The target is a Panacea domain-containing protein from Hyphomicrobiales.

Target sequence: MTIRLDTAARFLCEQSGWSISNLQLQKLLYLAQVEHAARCNGAELVGDKFQAWDYGPVIPKLYGRLKMFGAGRVEDVFRDALTLKQESDSHESLATVWSDFGDVAPGELIEVTHWDRGGWAQRYEPGIRSIPIRQTDIIEEARNRSEYADEWRSVIAA

Starting minibinder sequence: SHLSLFALILAKKIEIAAKAAKELAEKAKKAGNEELAKKAEDLAKEFEEVLEKVKAGGPVAKLKREFEEKVDVYKSYVKEARQ

Backbone model:
């Protein structure tokens, strides 16, 4: 069962003390979707669809709602959001991603979401913003990340 | 007790690096370079300490940065061994 987009977005903003931007929020939500797919047998965290944009995955309707903040920090436009249940899989996925990536600079978040075997890279085409990243792409990304962890051996040997 | 996808990836990289540092220590000892052998052994222990923090659920991005700093140290020891 998915949770509402505004519930997920508000949770991450609250975890940040309302310090993160629209761009950071979109990347963290995408990483939470990947994490949730990995731990919950391919399940969606949110039902809203990501698209492959120049600076990584974006949910367009959330982007539009937060566009007024430009590059600045997001303010609480989620006052009707439902409370996220702390003992839920959705909470665990979001809380884990915040713990993993909450302090990551925006450029590094973009790089993580641009991984060449990830859903964004599979769909991205320069100059086209509307290409969806399907849940099946996100499931494949989770699998690919798990399976290719050993590739590091060749990097350290160099 | 369940590690995130990203924590599991980092843990695997640290395990590989710790093994590499132990191998460097063995090679240095075989070559008679006891000082480098000791430094490489200590670095392997440092990698293992970061690994335990990852396994305990510590913050992945912070631990990744800590790990990368130690990889830089490892690379300097490899360069030292070639001289």
């Amino acid at each position: 069962m998915t949770i509402r987009l505004d519930t997920a977005a508000r949770f991450l903003c609250e975890q940040s003390g309302w310090s993160i931007s629209n761009l950071q929020l979109q990347k963290l939500l995408y990483l939470a979707q990947v994490e949730h797919a990995a731990r919950c047998n391919g399940a969606e965290l949110v039902g809203d669809k990501f698209q492959a944009w120049d600076y990584g995955p974006v949910i367009p309707k959330l982007y539009g709602r937060l566009k007024m903040f430009g590059a600045g920090r997001v303010e609480d436009v989620f006052r009707d959001a439902l409370t996220l249940k702390q003992e839920s899989d959705s909470h665990e996925s979001l809380a884990t991603v915040w713990s993993d990536f909450g302090d990551v600079a925006p450029g590094e978040l973009i790089e993580v979401t641009h991984w060449d075997r990830g859903g964004w890279a599979q769909r991205y085409e320069p100059g086209i913003r509307s290409i969806p990243i399907r849940q099946t792409d996100i499931i494949e990304e989770a699998r690919n990340r798990s399976e290719y962890a050993d590739e590091w051996r060749s990097v350290i040997a160099a | 007790s369940h590690l995130s996808l990203f924590a599991l990836i980092l843990a695997k990289k640290i395990e590989i690096a710790a093994k590499a540092a132990k191998e460097l220590a063995e090679k240095a000892k075989k070559a008679g370079n006891e000082e480098l052998a000791k430094k490489a052994e200590d670095l392997a222990k440092e990698f293992e300490e970061v690994l335990e923090k990852v396994k305990a659920g510590g913050p992945v991005a912070k631990l990744k940065r800590e790990f990368e700093e130690k990889v830089d140290v490892y690379k300097s020891y490899v360069k030292e061994a070639r001289q």

Every structure and binding outcome described here comes from computation rather than experiment.

The first design substitutes K13M in binder helix 1, where the lysine packs against target W152. The substitution is predicted to leave an equally good binder. Methionine keeps that contact and adds target A149, but the starting binder remains the parent sequence, the best so far.

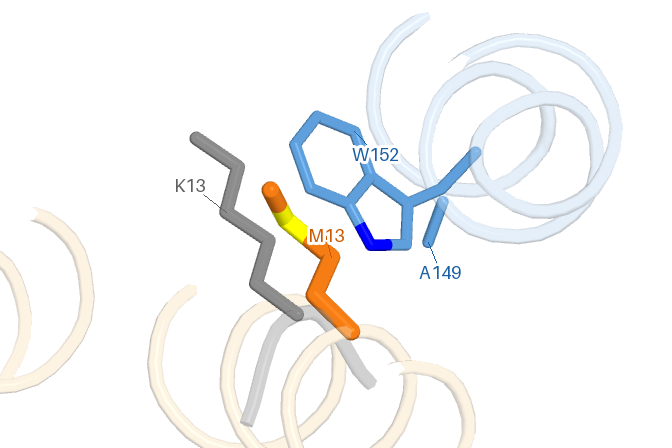
K13M is shown with the old side chain in gray, the new one in orange, and target A149 and W152 in blue. Only one of the repeated predictions is pictured each time, with dashes for its possible hydrogen bonds; some don't hold up in repeat predictions, and the text doesn't count them.

V60N replaces a helix 3 valine that rests on target D100. This design matches the parent sequence in predicted binding and is set aside. Asparagine only grazes target S99 and D100, suggesting that the valine's packing contributes little.

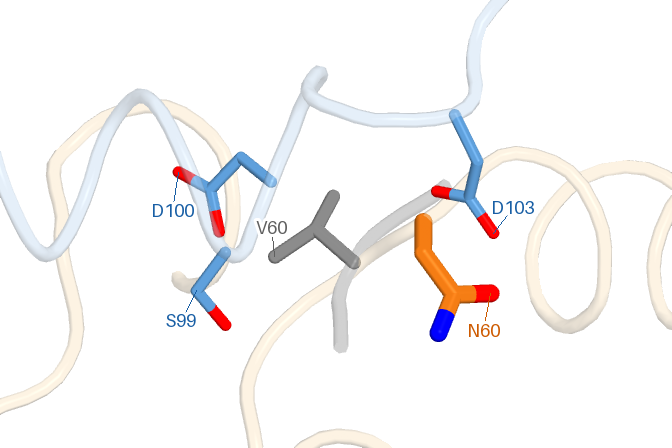
V60N is shown with target S99, D100 and D103.

A17S changes a helix 1 alanine that just brushes target I156. The substitution is expected to raise affinity. Serine forms a hydrogen bond to target W152, probably helping by supplying a polar partner with little added bulk. A17S enters the parent sequence.

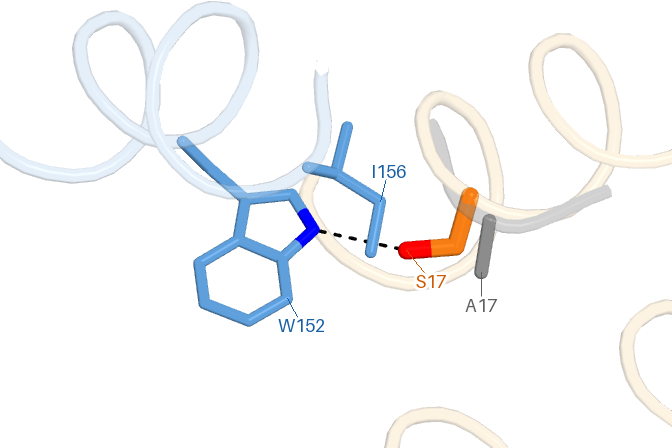
A17S is shown with target W152 and I156.

R65K alters a helix 3 arginine that forms a salt bridge with target E108. The modelled binder is equally good. Lysine preserves the bridge, so either positive side chain appears to serve, and arginine stays.

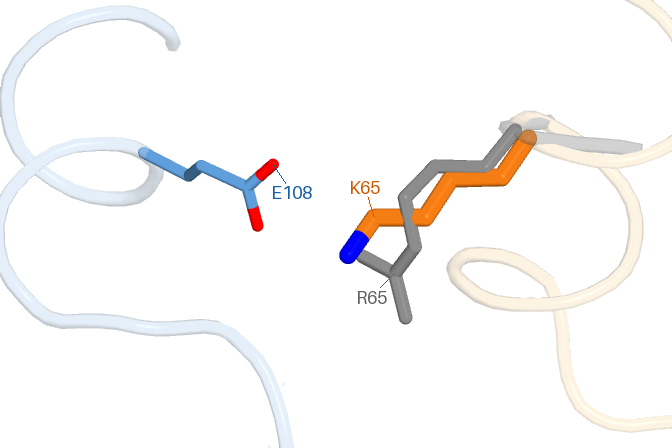
R65K is shown with target E108.

The next design combines S17M and A61R. Binder S17 hydrogen-bonds to target W152, while A61 in helix 3 shares a backbone hydrogen bond with target D100. The pair falls far short of the parent sequence in predicted binding and is dropped. No reliable binding pose emerges. Either larger side chain could crowd the interface, but their effects cannot be separated.

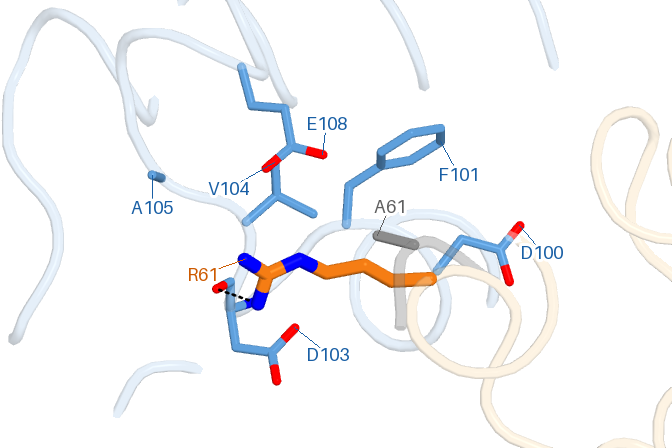
A61R is shown with target D100, F101, D103, V104, A105 and E108.

F67W enlarges a helix 3 phenylalanine that packs against target W152. The substitution is expected to lower affinity sharply and is rejected. The model cannot place this binder with confidence, possibly because the larger ring does not fit beside target W152.

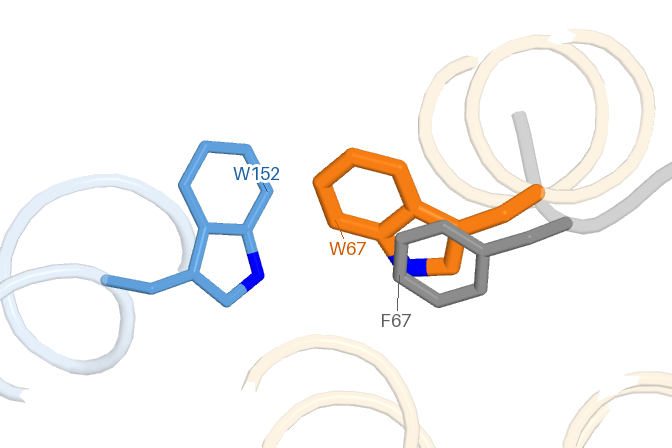
F67W is shown with target W152.

I16L exchanges a helix 1 isoleucine lying against target W152 and R153. The predicted result is a comparable binder. Leucine makes the same contacts, consistent with its similar size and hydrophobicity, and the parent sequence keeps isoleucine.

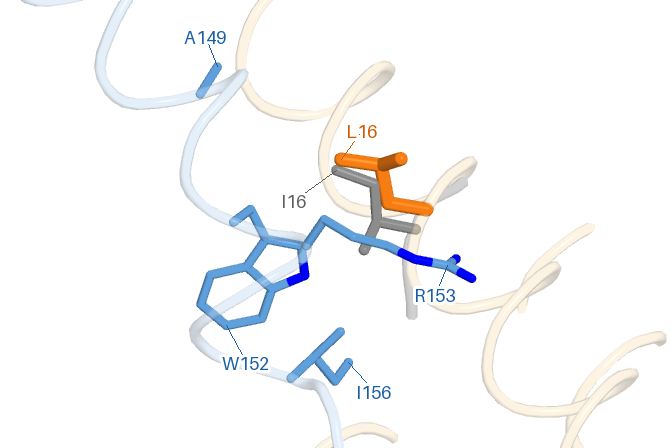
I16L is shown with target A149, W152, R153 and I156.

K13R replaces a lysine that now both packs against target W152 and hydrogen-bonds to it through the binder backbone. This design equals the parent sequence in computed binding and is not kept. Arginine retains both interactions, and new packing elsewhere, of binder L5 on target S146 and binder S17 on target I156, brings no clear benefit.

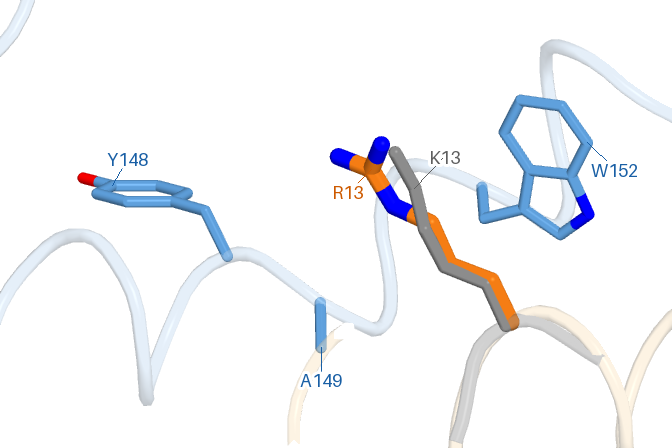
K13R is shown with target Y148, A149 and W152.

I16R and S17T together change the isoleucine that contacts target W152 and R153 and the serine bonded to W152. They are expected to reduce affinity greatly and are discarded. The binding pose becomes uncertain. Arginine might be repelled by target R153, or threonine's extra methyl might not fit; this design cannot distinguish the two.

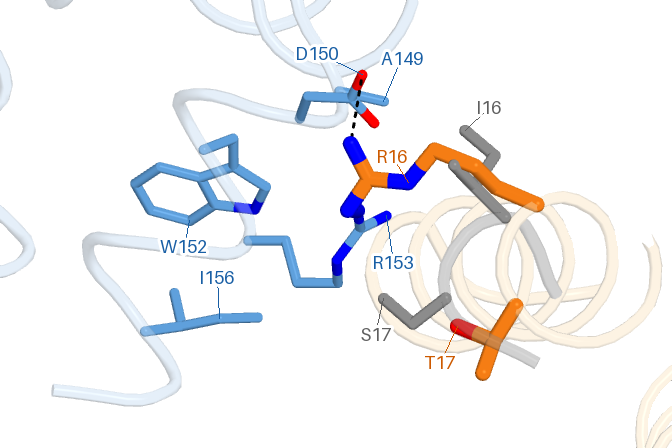
I16R and S17T are shown with target A149, D150, W152, R153 and I156.

V78W changes a helix 3 valine with no consistent target contact. It is predicted to leave the binder about as strong, and valine stays. Tryptophan only skims target A157, so the position probably lies too far out to matter much.

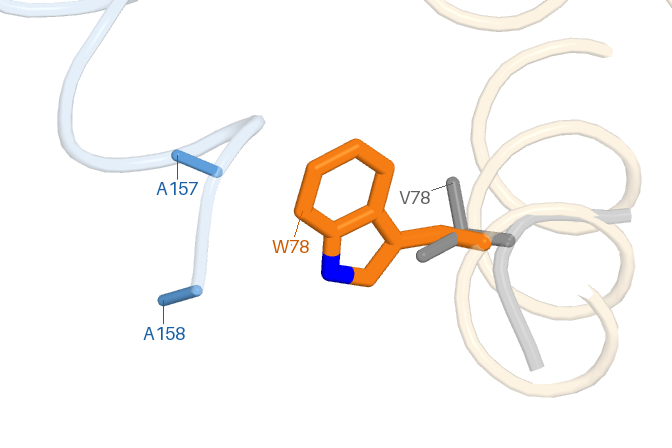
V78W is shown with target A157 and A158.

S17E alone replaces the serine that hydrogen-bonds to target W152. This design greatly underperforms the parent sequence in predicted binding and is dropped. No dependable pose is found. Every design with a residue larger than serine here fares badly, suggesting limited room, although only glutamate is tested alone and its charge may also matter.

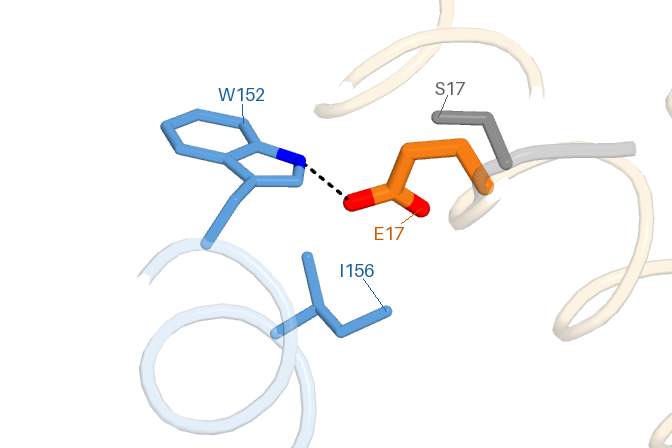
S17E is shown with target W152 and I156.

Y74W replaces a helix 3 tyrosine packed against target I156. Affinity is expected to stay intact. Tryptophan keeps that packing, hydrogen-bonds to the I156 backbone and reaches target A158. The site appears to accept either aromatic ring, and tyrosine is retained.

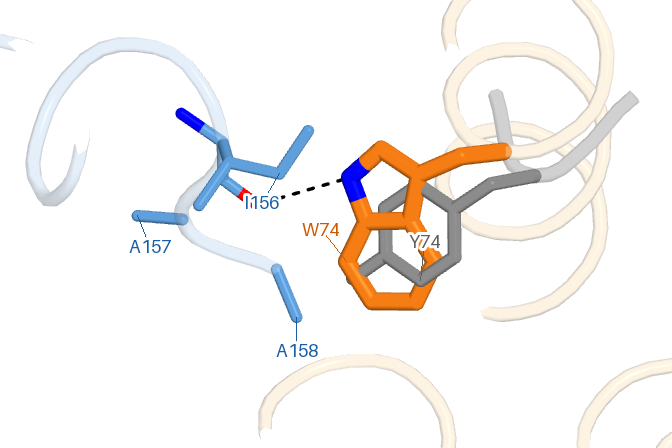
Y74W is shown with target I156, A157 and A158.

K13M is now tested in the presence of S17, replacing the lysine that packs on and forms a backbone hydrogen bond to target W152. It leaves a binder predicted to be stronger and joins the parent sequence. Methionine keeps both interactions and adds target Y148 and A149, while binder L5 loses target R145 and binder V71 loses target I156. An uncharged chain plausibly suits this aromatic patch. Since K13M was neutral earlier, the benefit seems to depend on S17, perhaps through a shift in how helix 1 sits.

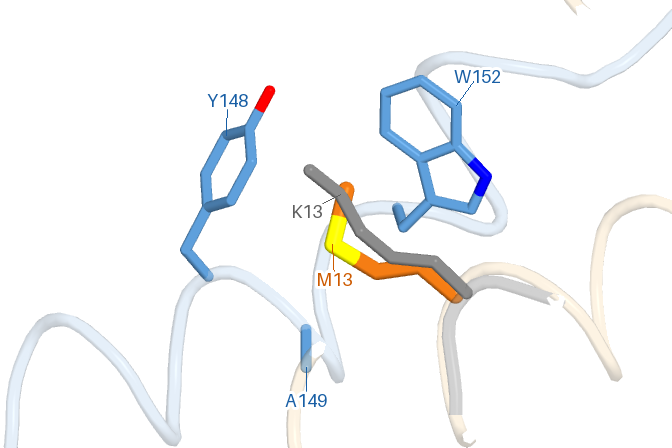
K13M is shown with target Y148, A149 and W152.

H2K changes a histidine in the binder's N-terminal loop that lightly contacts target R39 and E92. The design is level with the parent sequence in modelled binding and is not adopted. The lysine's backbone hydrogen-bonds to target R39. This may be offset by the loss of binder M13 packing on target Y148 and of a hydrogen bond from binder Y74 to the target I156 backbone.

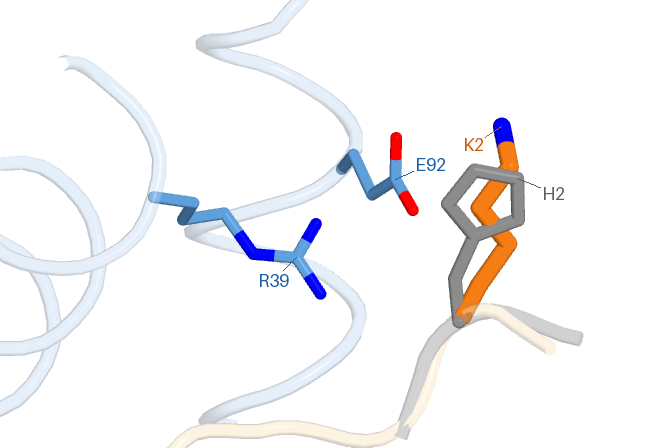
H2K is shown with target R39 and E92.

L5F replaces a helix 1 leucine that packs on target A38 and A142 and hydrogen-bonds through its backbone to target E35. The substitution is expected to raise affinity substantially and is carried forward. Phenylalanine preserves these contacts and restores packing on target R145. Binder F6 also gains target V34 and E35, and binder V60 gains a backbone hydrogen bond with target D100. The broad ring probably fills the space beside the two target alanines more completely, seating the helix better.

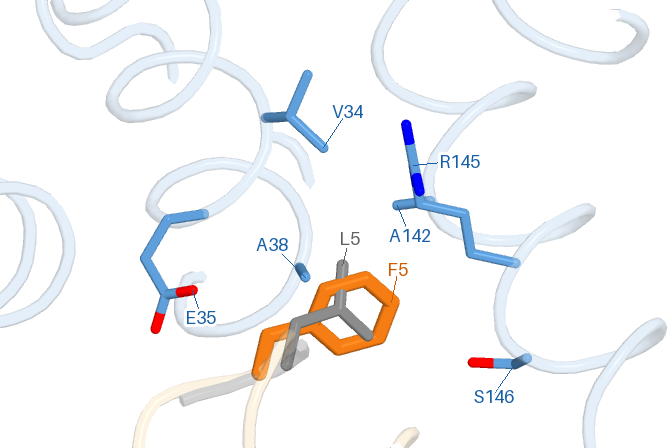
L5F is shown with target V34, E35, A38, A142, R145 and S146.

I9L and A20L are combined in helix 1, where I9 contacts target S146 and A149, and A20 contacts target I156. Together they leave a stronger binder by prediction, and both are kept. Alongside their existing contacts, L9 reaches target R145 and L20 reaches target R153. Binder V71 and K75 gain packing on target I156, while Y74 loses its hydrogen bond there. Broader nonpolar coverage, including the arginines' hydrocarbon stems, may explain the gain, but neither substitution can be credited alone.

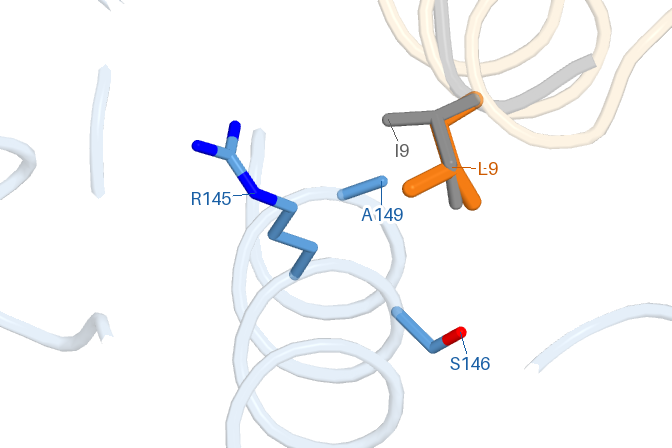
I9L is shown with target R145, S146 and A149.

The best design overall carries L5F, I9L, K13M, A17S and A20L. It has a confidently modelled interface and is predicted to bind far better than the starting binder.

Final sequence: SHLSFFALLLAKMIEISAKLAKELAEKAKKAGNEELAKKAEDLAKEFEEVLEKVKAGGPVAKLKREFEEKVDVYKSYVKEARQ

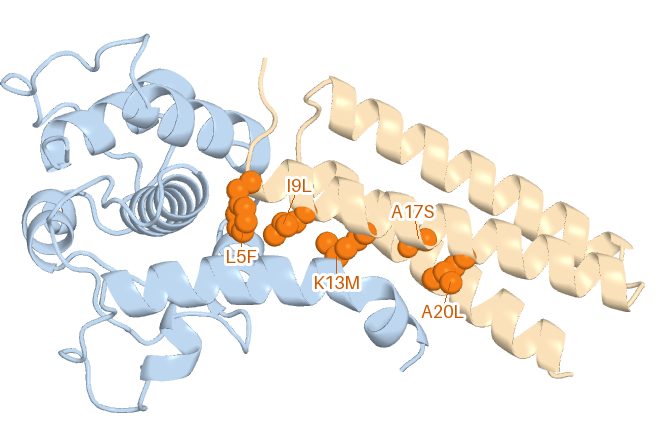
The final complex is shown with the target in pale blue, the binder in pale orange and the substituted side chains as orange spheres.

For this target, the predictions favor a largely hydrophobic face on binder helix 1. Aromatic F5 and F6 cover the patch around target V34, E35, A38, F101 and R145. Aliphatic L9, I16 and L20, with flexible M13, follow the target helix from R145 to I156. Position 17 favors a small serine that hydrogen-bonds to target W152, and methionine at 13 helps only alongside it.

From helix 3, binder F67, V71, Y74 and K75 pack around target W152 and I156. Polar contacts complete the modelled interface: binder S4 and the A61 backbone bond to target D100, while binder K12, E23 and R65 pair with target D150, R153 and E108, respectively.

The predictions are indifferent to the changes tried at binder positions 2, 60, 65, 74 and 78. They disfavor added bulk close to target W152, notably glutamate at 17 and tryptophan at 67, and they warn against S17M with A61R and I16R with S17T.